Minibinder variants against a bacterial Cwf19-like protein

The target was a bacterial Cwf19-like, domain 1-containing protein, possibly a single domain of it. Its site combined a short strand, a nearby aspartate and one face of a helix bearing both hydrophobic and charged side chains. Every structure and every change in binding described here was computed rather than measured.

Target sequence: MSAKNDCFYCLKDQRLDDLMIEIKEMEVSTLYLFKEQTYEGRCVLAYKGHQNHLTELDEKEYDLYMKDLAKVAKAIMKAFNPDKLNYGAYSDKLSHLHFHLVPKYQDGPSWGGTFEMMPEKKVLLSEVEYLKRINLIQENL

Starting minibinder, 77 residues: SRFAGPLSPSQERLVTANLRKEGPNLDENPHKEFIGRLLVNYFGSEKFLERLRRRFADDPAVRRLVEEALAKVRARR

Structure prediction before any mutation:
């Protein structure tokens, strides 16, 4: 498990900046746009503290984090109008509690299956296109 | 709010990189109006806009866009 002093969510170092762009600090979490956009609108919602498991949160923190998740999910649905939103919390190597929110489209990649965590062929955007997606999400929060 | 709040360092870098890339042809750029609205409505901090003005002092099209955004932000205060 990663420790706080080697966690890029905690350190907010270049490793984080290489992967995602901060959109907004929510009540108990931080919302990021994932730079790899095979799934248009894919975001990450990272809990504000270094917690290894969802089960370590007390009831109040559970409620607040799930409310943050719901607000973000609604914003993504309005911004991108996907057919489905997939949720994934995979933290074997990077233990900091986070969710991927992954829009899925019937005519798009991996429909009917699991989303690819790191697609082999990356979809990277221009700066202005990243800004457009960030703005669209922010407008709906 | 959608028009308020401090920028993260990654957002500042993204905006700055966008202006650097789009600046040379900004007046003919199809994204010019979006970029202008973004500077006023989403990133409309006087402090940040003044940093952009200094950084792009030698790029007339970007400087004009940033100065227009500054004027709009100041007029709302």
């Amino acid at each position: 498990m990663s420790a706080k002093n080697d966690c890029f969510y905690c350190l907010k170092d270049q490793r984080l900046d290489d992967l995602m762009i901060e959109i907004k600090e929510m009540e108990v979490s931080t919302l990021y746009l994932f730079k790899e956009q095979t799934y248009e609108g894919r975001c990450v919602l990272a809990y504000k503290g270094h917690q290894n498991h969802l089960t370590e949160l007390d009831e109040k923190e559970y409620d607040l984090y799930m409310k943050d998740l719901a607000k973000v999910a609604k914003a993504i649905m309005k911004a991108f109008n996907p057919d489905k939103l997939n949720y994934g919390a995979y933290s074997d190597k990077l233990s900091h509690l986070h969710f991927h929110l992954v829009p899925k489209y019937q005519d798009g990649p991996s429909w009917g299956g699991t989303f690819e965590m790191m697609p082999e062929k990356k979809v990277l955007l221009s700066e202005v296109e990243y800004l457009k997606r960030i703005n669209l999400i922010q407008e709906n929060l | 709010s959608r028009f308020a709040g401090p920028l993260s360092p990654s957002q500042e870098r993204l905006v700055t990189a966008n202006l650097r890339k789009e600046g040379p042809n900004l007046d003919e750029n199809p994204h010019k109006e979006f970029i202008g609205r973004l500077l006023v409505n989403y990133f409309g901090s006087e402090k940040f806009l003044e940093r952009l003005r200094r950084r792009f002092a030698d790029d007339p099209a970007v400087r004009r866009l940033v100065e227009e955004a500054l004027a709009k932000v100041r007029a709302r205060r």

The N18L mutation replaced an asparagine in the binder's first helix that lay against target Val128 and Leu131. Relative to the starting design, it was predicted to make a far poorer binder. No reliable bound structure emerged, so the contacts could not explain the loss.

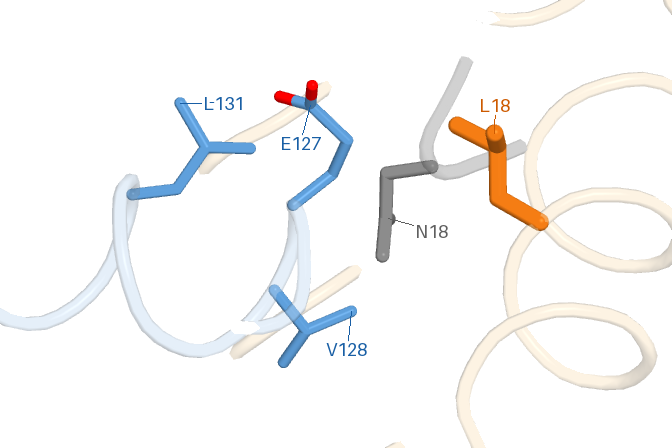
N18L beside target Glu127, Val128 and Leu131, with the old side chain gray, the new one orange and target residues blue. In every panel, a dashed line is a polar contact in that particular model; the discussion ignores those that don't recur across predictions.

S10I altered a serine in the same helix that touched target Ile21 and hydrogen-bonded to the backbone of Glu22. Set against the start, this variant was a weaker binder in the prediction. Its placement was uncertain, but a branched side chain may fit poorly so close to the strand.

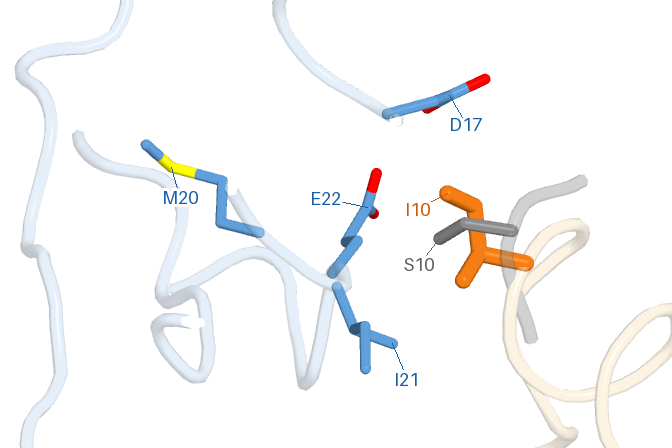
S10I with target Asp17, Met20, Ile21 and Glu22.

R2M, L38P and Y42A came together. Binder Arg2 sat in a loop without a steady partner, while in the second helix Leu38 met target Leu131 and Asn135, and Tyr42 met Ile134 and Gln138. The combination greatly hurt predicted binding and left no dependable complex. Proline may have disrupted the helix and alanine removed packing surface, though neither was tested alone.

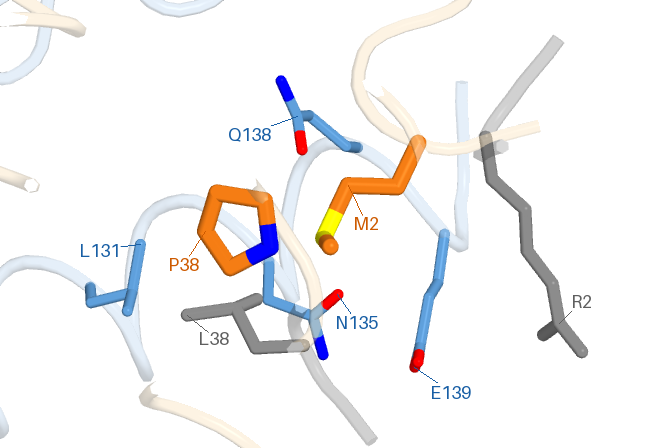
R2M and L38P with target Leu131, Asn135, Gln138 and Glu139.

S10K put lysine in place of the serine beside target Ile21 and Glu22. The computed result was a large loss relative to the start. The binder could not be placed with confidence, and a long, charged side chain plausibly lacked room against the strand.

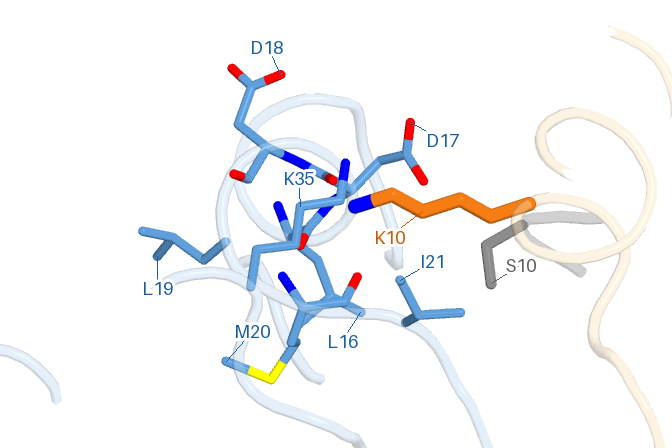
S10K laid onto the earlier design's pose, near target Asp17, Met20, Ile21 and Lys35.

S10Y, L14R and V15W changed that serine along with binder Leu14, which nestled among target Ile21, Glu127, Tyr130 and Leu131, and binder Val15, which only grazed Leu131. Together they were predicted to make a far poorer binder than the start. No trustworthy pose resulted. Crowding or a buried charge could each have been responsible.

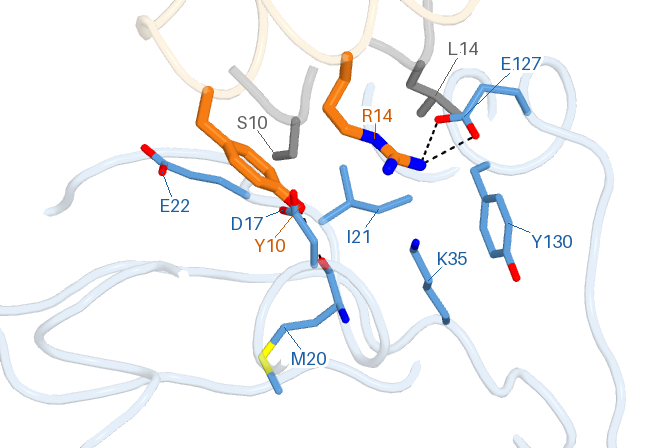
L14R and S10Y with target Asp17, Ile21, Glu22, Glu127 and Tyr130.

F3Y added a hydroxyl to a binder loop residue that had no lasting contact with the target. Set against the start, the variant was a stronger binder in the prediction and became the current lead. Tyr3 found no steady partner either, and binder Tyr42 lost its packing against target Ile134, so the contacts did not explain the gain.

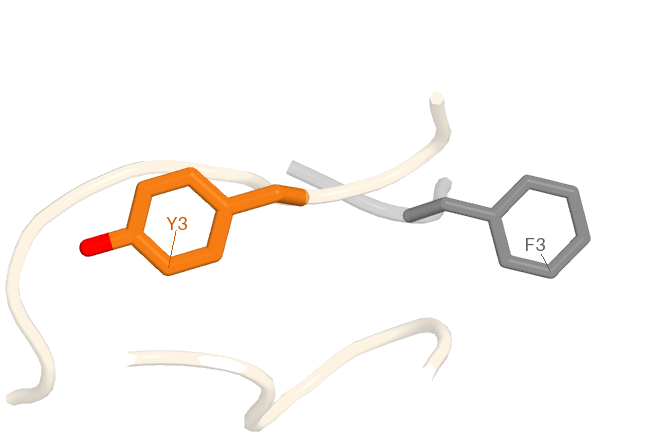
F3Y, with no target residue close enough to be drawn.

N18L, Y42P and F48L were then combined on this lead, in which Asn18 touched target Glu127, Val128 and Leu131, Tyr42 touched Asn135 and Gln138, and third-helix Phe48 had no stable target contact. The set neither helped nor hurt predicted binding appreciably and was not kept. Leu18 retained target Glu127 and Val128, while Pro42 disengaged. New contacts from binder Ser8 to the target Glu22 backbone and from binder Val15 to Leu131 may have offset the packing lost around the second helix.

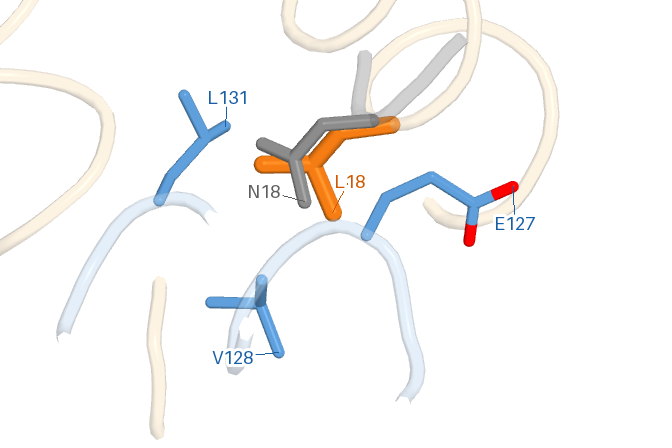
N18L with target Glu127, Val128 and Leu131.

L14K, V15G and F34P replaced the binder's central leucine, the valine skimming target Leu131, and a second-helix phenylalanine resting on target Val128, Leu131, Lys132 and Asn135. The modelled result was a large loss relative to the current lead, with no credible bound arrangement. Lysine brings charge to a hydrophobic patch, and glycine and proline both destabilize helices, so any of them could have contributed.

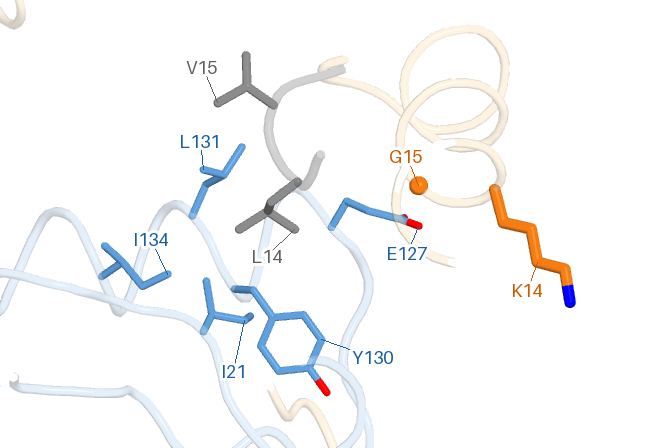
L14K and V15G laid onto the earlier design's pose, with target Ile21, Glu127, Tyr130, Leu131 and Ile134.

V15M lengthened the first-helix residue that scarcely reached target Leu131. Relative to the current lead, it was predicted to make a better binder and was carried forward with F3Y. Met15 packed against that leucine, and binder Asn18 gained a hydrogen bond to the target Val128 backbone. The longer, flexible side chain probably bridged a gap that valine left open.

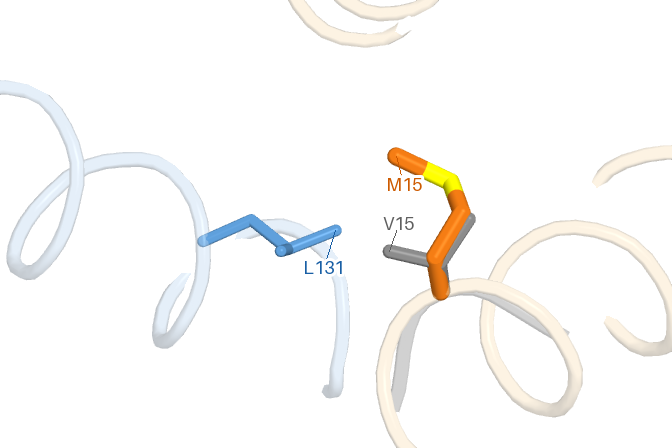
V15M beside target Leu131.

Y42M removed a tyrosine that, in this lead, hydrogen-bonded to the target Ile23 backbone and leaned on Ile134 and Gln138. The variant was computed to be a stronger binder and became the current lead. Met42 kept both packing partners without the hydrogen bond, suggesting that a pliable hydrophobic chain suited this end of the target helix better than a rigid ring.

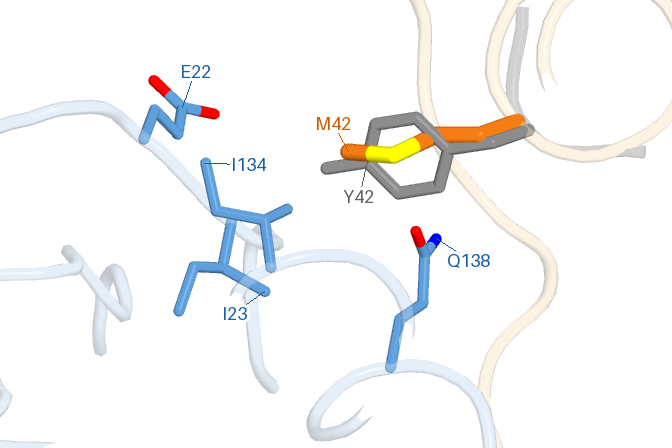
Y42M with target Glu22, Ile23, Ile134 and Gln138.

R2Y, S10N and E22F changed the binder's unengaged Arg2, its strand-facing Ser10 and its own Glu22, which brushed target Val128. The combination badly hurt predicted binding. Asn10 hydrogen-bonded to target Asp17 and the backbones of Met20 and Glu22, and Phe22 settled on Val128. However, binder Asn18 lost its packing on Val128, and binder His31 lost its hydrogen bond to Lys132. The added contacts may have come at the expense of the fit along the target helix, though no single mutation could be blamed.

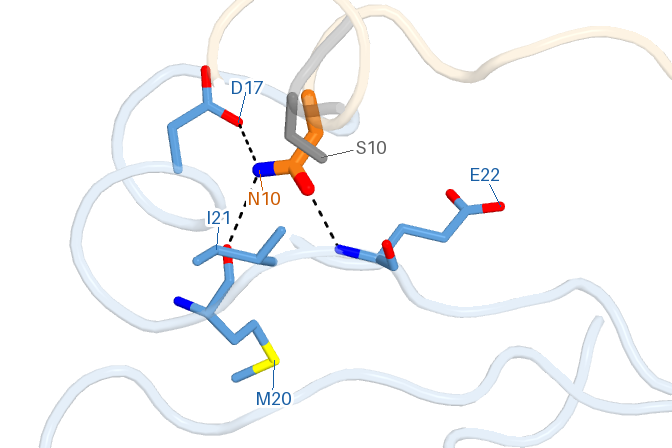
S10N with target Asp17, Met20, Ile21 and Glu22.

L14H placed a polar ring where leucine met target Ile21, Glu127, Tyr130 and Leu131. The predicted result was a large loss relative to the current lead. His14 kept those neighbors and hydrogen-bonded to Glu127, but binder Lys21 lost its salt bridge to that glutamate, and binder Ser10 lost its bond to the strand. Histidine probably matched the pocket's shape poorly and was costly to bury.

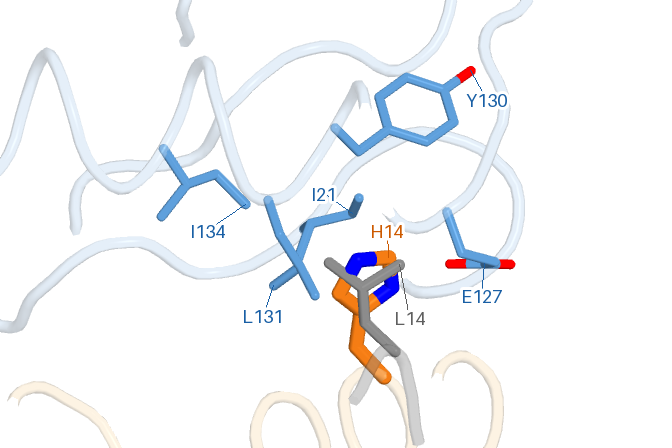
L14H among target Ile21, Glu127, Tyr130, Leu131 and Ile134.

N18L was tried alone on the current lead, where Asn18 touched target Glu127, Val128 and Leu131 and bonded to the Val128 backbone. It was predicted to make a roughly equivalent binder and was set aside. Leu18 contacted Glu127 and Val128, while binder Met15 came off Leu131. The contrast with the starting design suggested that this mutation's effect depended on the rest of the binder.

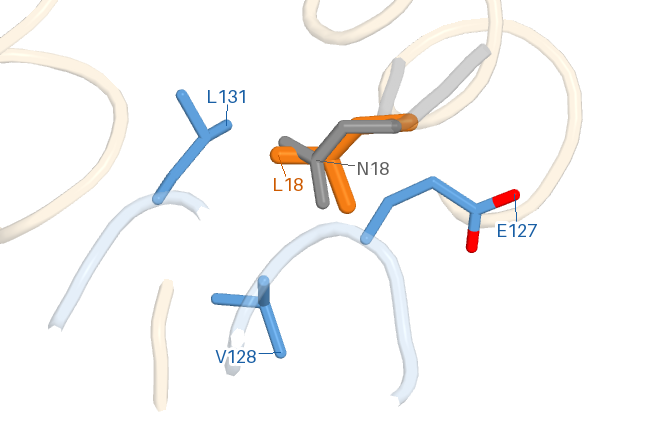
N18L near target Glu127, Val128 and Leu131.

R54E reversed the charge of a residue in the binder's third helix with no persistent target contact. Set against the current lead, the variant was about equivalent in predicted binding and was not retained. Glu54 also stayed clear of the target, which likely accounted for the tolerance.

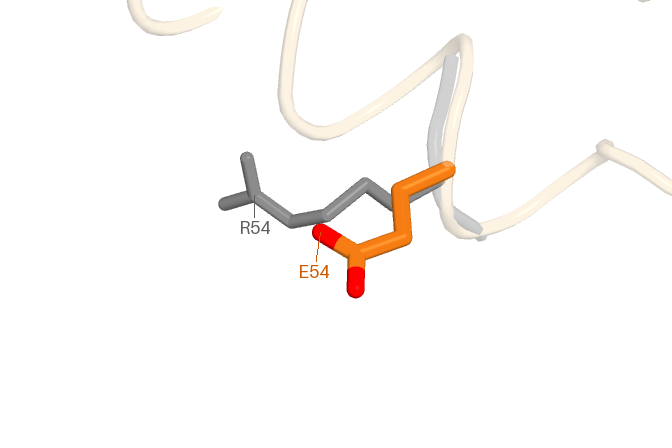
R54E, with no target residue near enough to be drawn.

L14M exchanged the leucine between target Ile21, Glu127, Tyr130 and Leu131 for an unbranched hydrophobic residue. It severely hurt computed binding. Met14 no longer reached Tyr130, and at target Glu22 both the packing of binder Ser8 and the hydrogen bond from Ser10 disappeared. Taken with the histidine result, this implied that the pocket favored leucine's shape as well as its hydrophobicity.

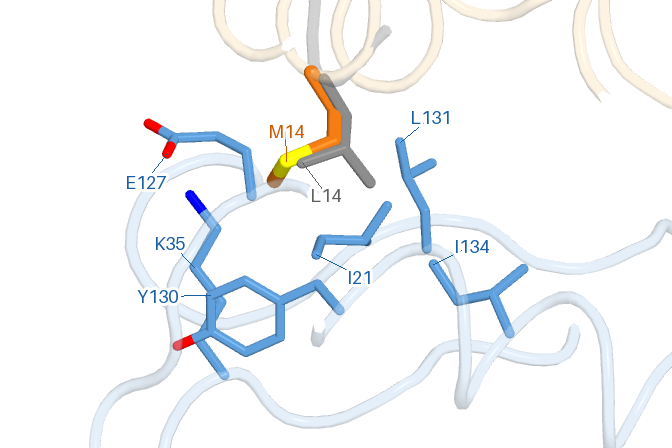
L14M with target Ile21, Glu127, Tyr130, Leu131 and Ile134.

L7A, S10A and N18L changed a binder loop leucine with no steady partner, the serine bonded to the target Glu22 backbone, and the asparagine bonded to the target Val128 backbone. The result was a predicted gain over the current lead, and all three were kept. Ala10 still touched target Ile21, and Leu18 lay on Glu127 and Val128. Binder Ser8 now bonded to the Glu22 backbone, and binder Gln11 and Lys21 gained packing on Ile134 and Glu127, respectively. In exchange, Gln11 stopped packing on Glu22, and binder Met15 and Phe34 left Leu131. A small residue at position 10 may have let the helix reseat, but the credit could not be divided.

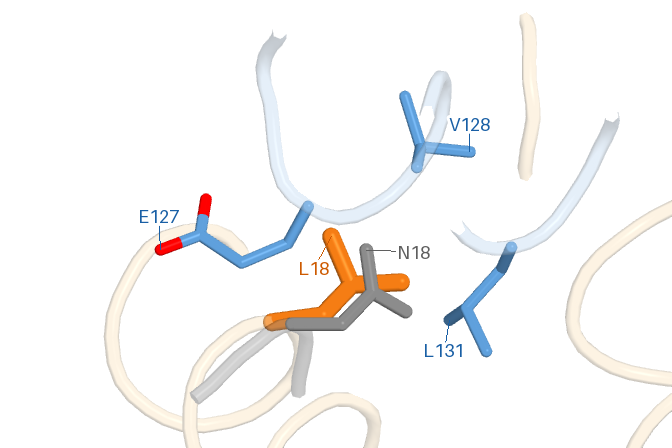
N18L alongside target Glu127, Val128 and Leu131.

H31F replaced a binder loop histidine that touched target Val128 and hydrogen-bonded to Lys132. Relative to the current lead, it was predicted to make a poorer binder and was dropped. Phe31 packed against both residues but could not accept the lysine's hydrogen bond, the likely reason for the loss.

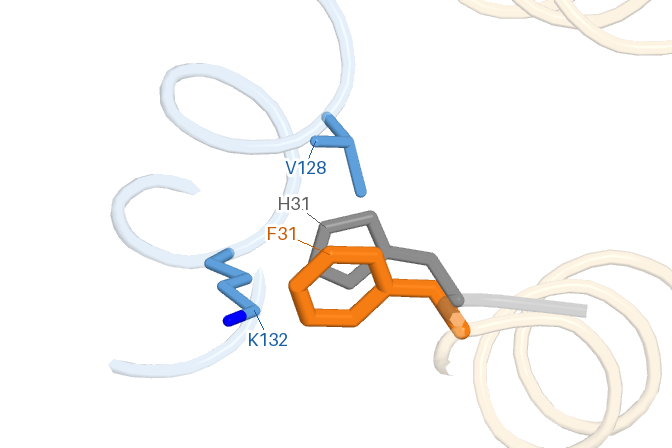
H31F with target Val128 and Lys132.

The best design overall carried F3Y, L7A, S10A, V15M, N18L and Y42M. It was predicted to bind far better than the start, with a confidently modelled interface.

Final sequence: SRYAGPASPAQERLMTALLRKEGPNLDENPHKEFIGRLLVNMFGSEKFLERLRRRFADDPAVRRLVEEALAKVRARR

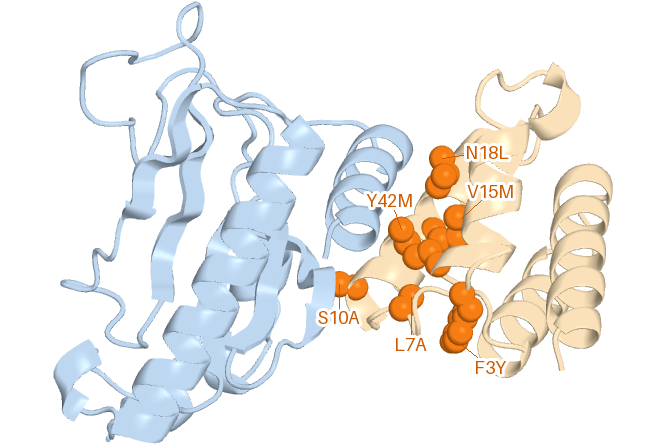
The whole final complex, with the target pale blue, the binder pale orange and side chains that differ from the start as orange spheres.

Against this target, the predictions favored leucine at binder position 14, between target Ile21 and Leu131, supported by hydrophobic Phe34, Leu38, Met42 and Phe43 along the target helix. Polar contacts framed that core: binder Ser8 and Gln11 bonded to the strand backbone, Arg13 and Lys21 paired with target Asp17 and Glu127, and His31 bonded to target Lys132. Of these polar residues, only His31 was tested by mutation.

The predictions also favored a small side chain at binder position 10, methionine at 15 and 42 and, for unclear reasons, tyrosine at 3. Leucine at 18 was tolerated only in designs that had already improved. They argued against enlarging position 10, replacing Leu14 even conservatively, giving up the hydrogen bond at 31 and, on the weaker evidence of combined mutations, placing proline at 34 or 38.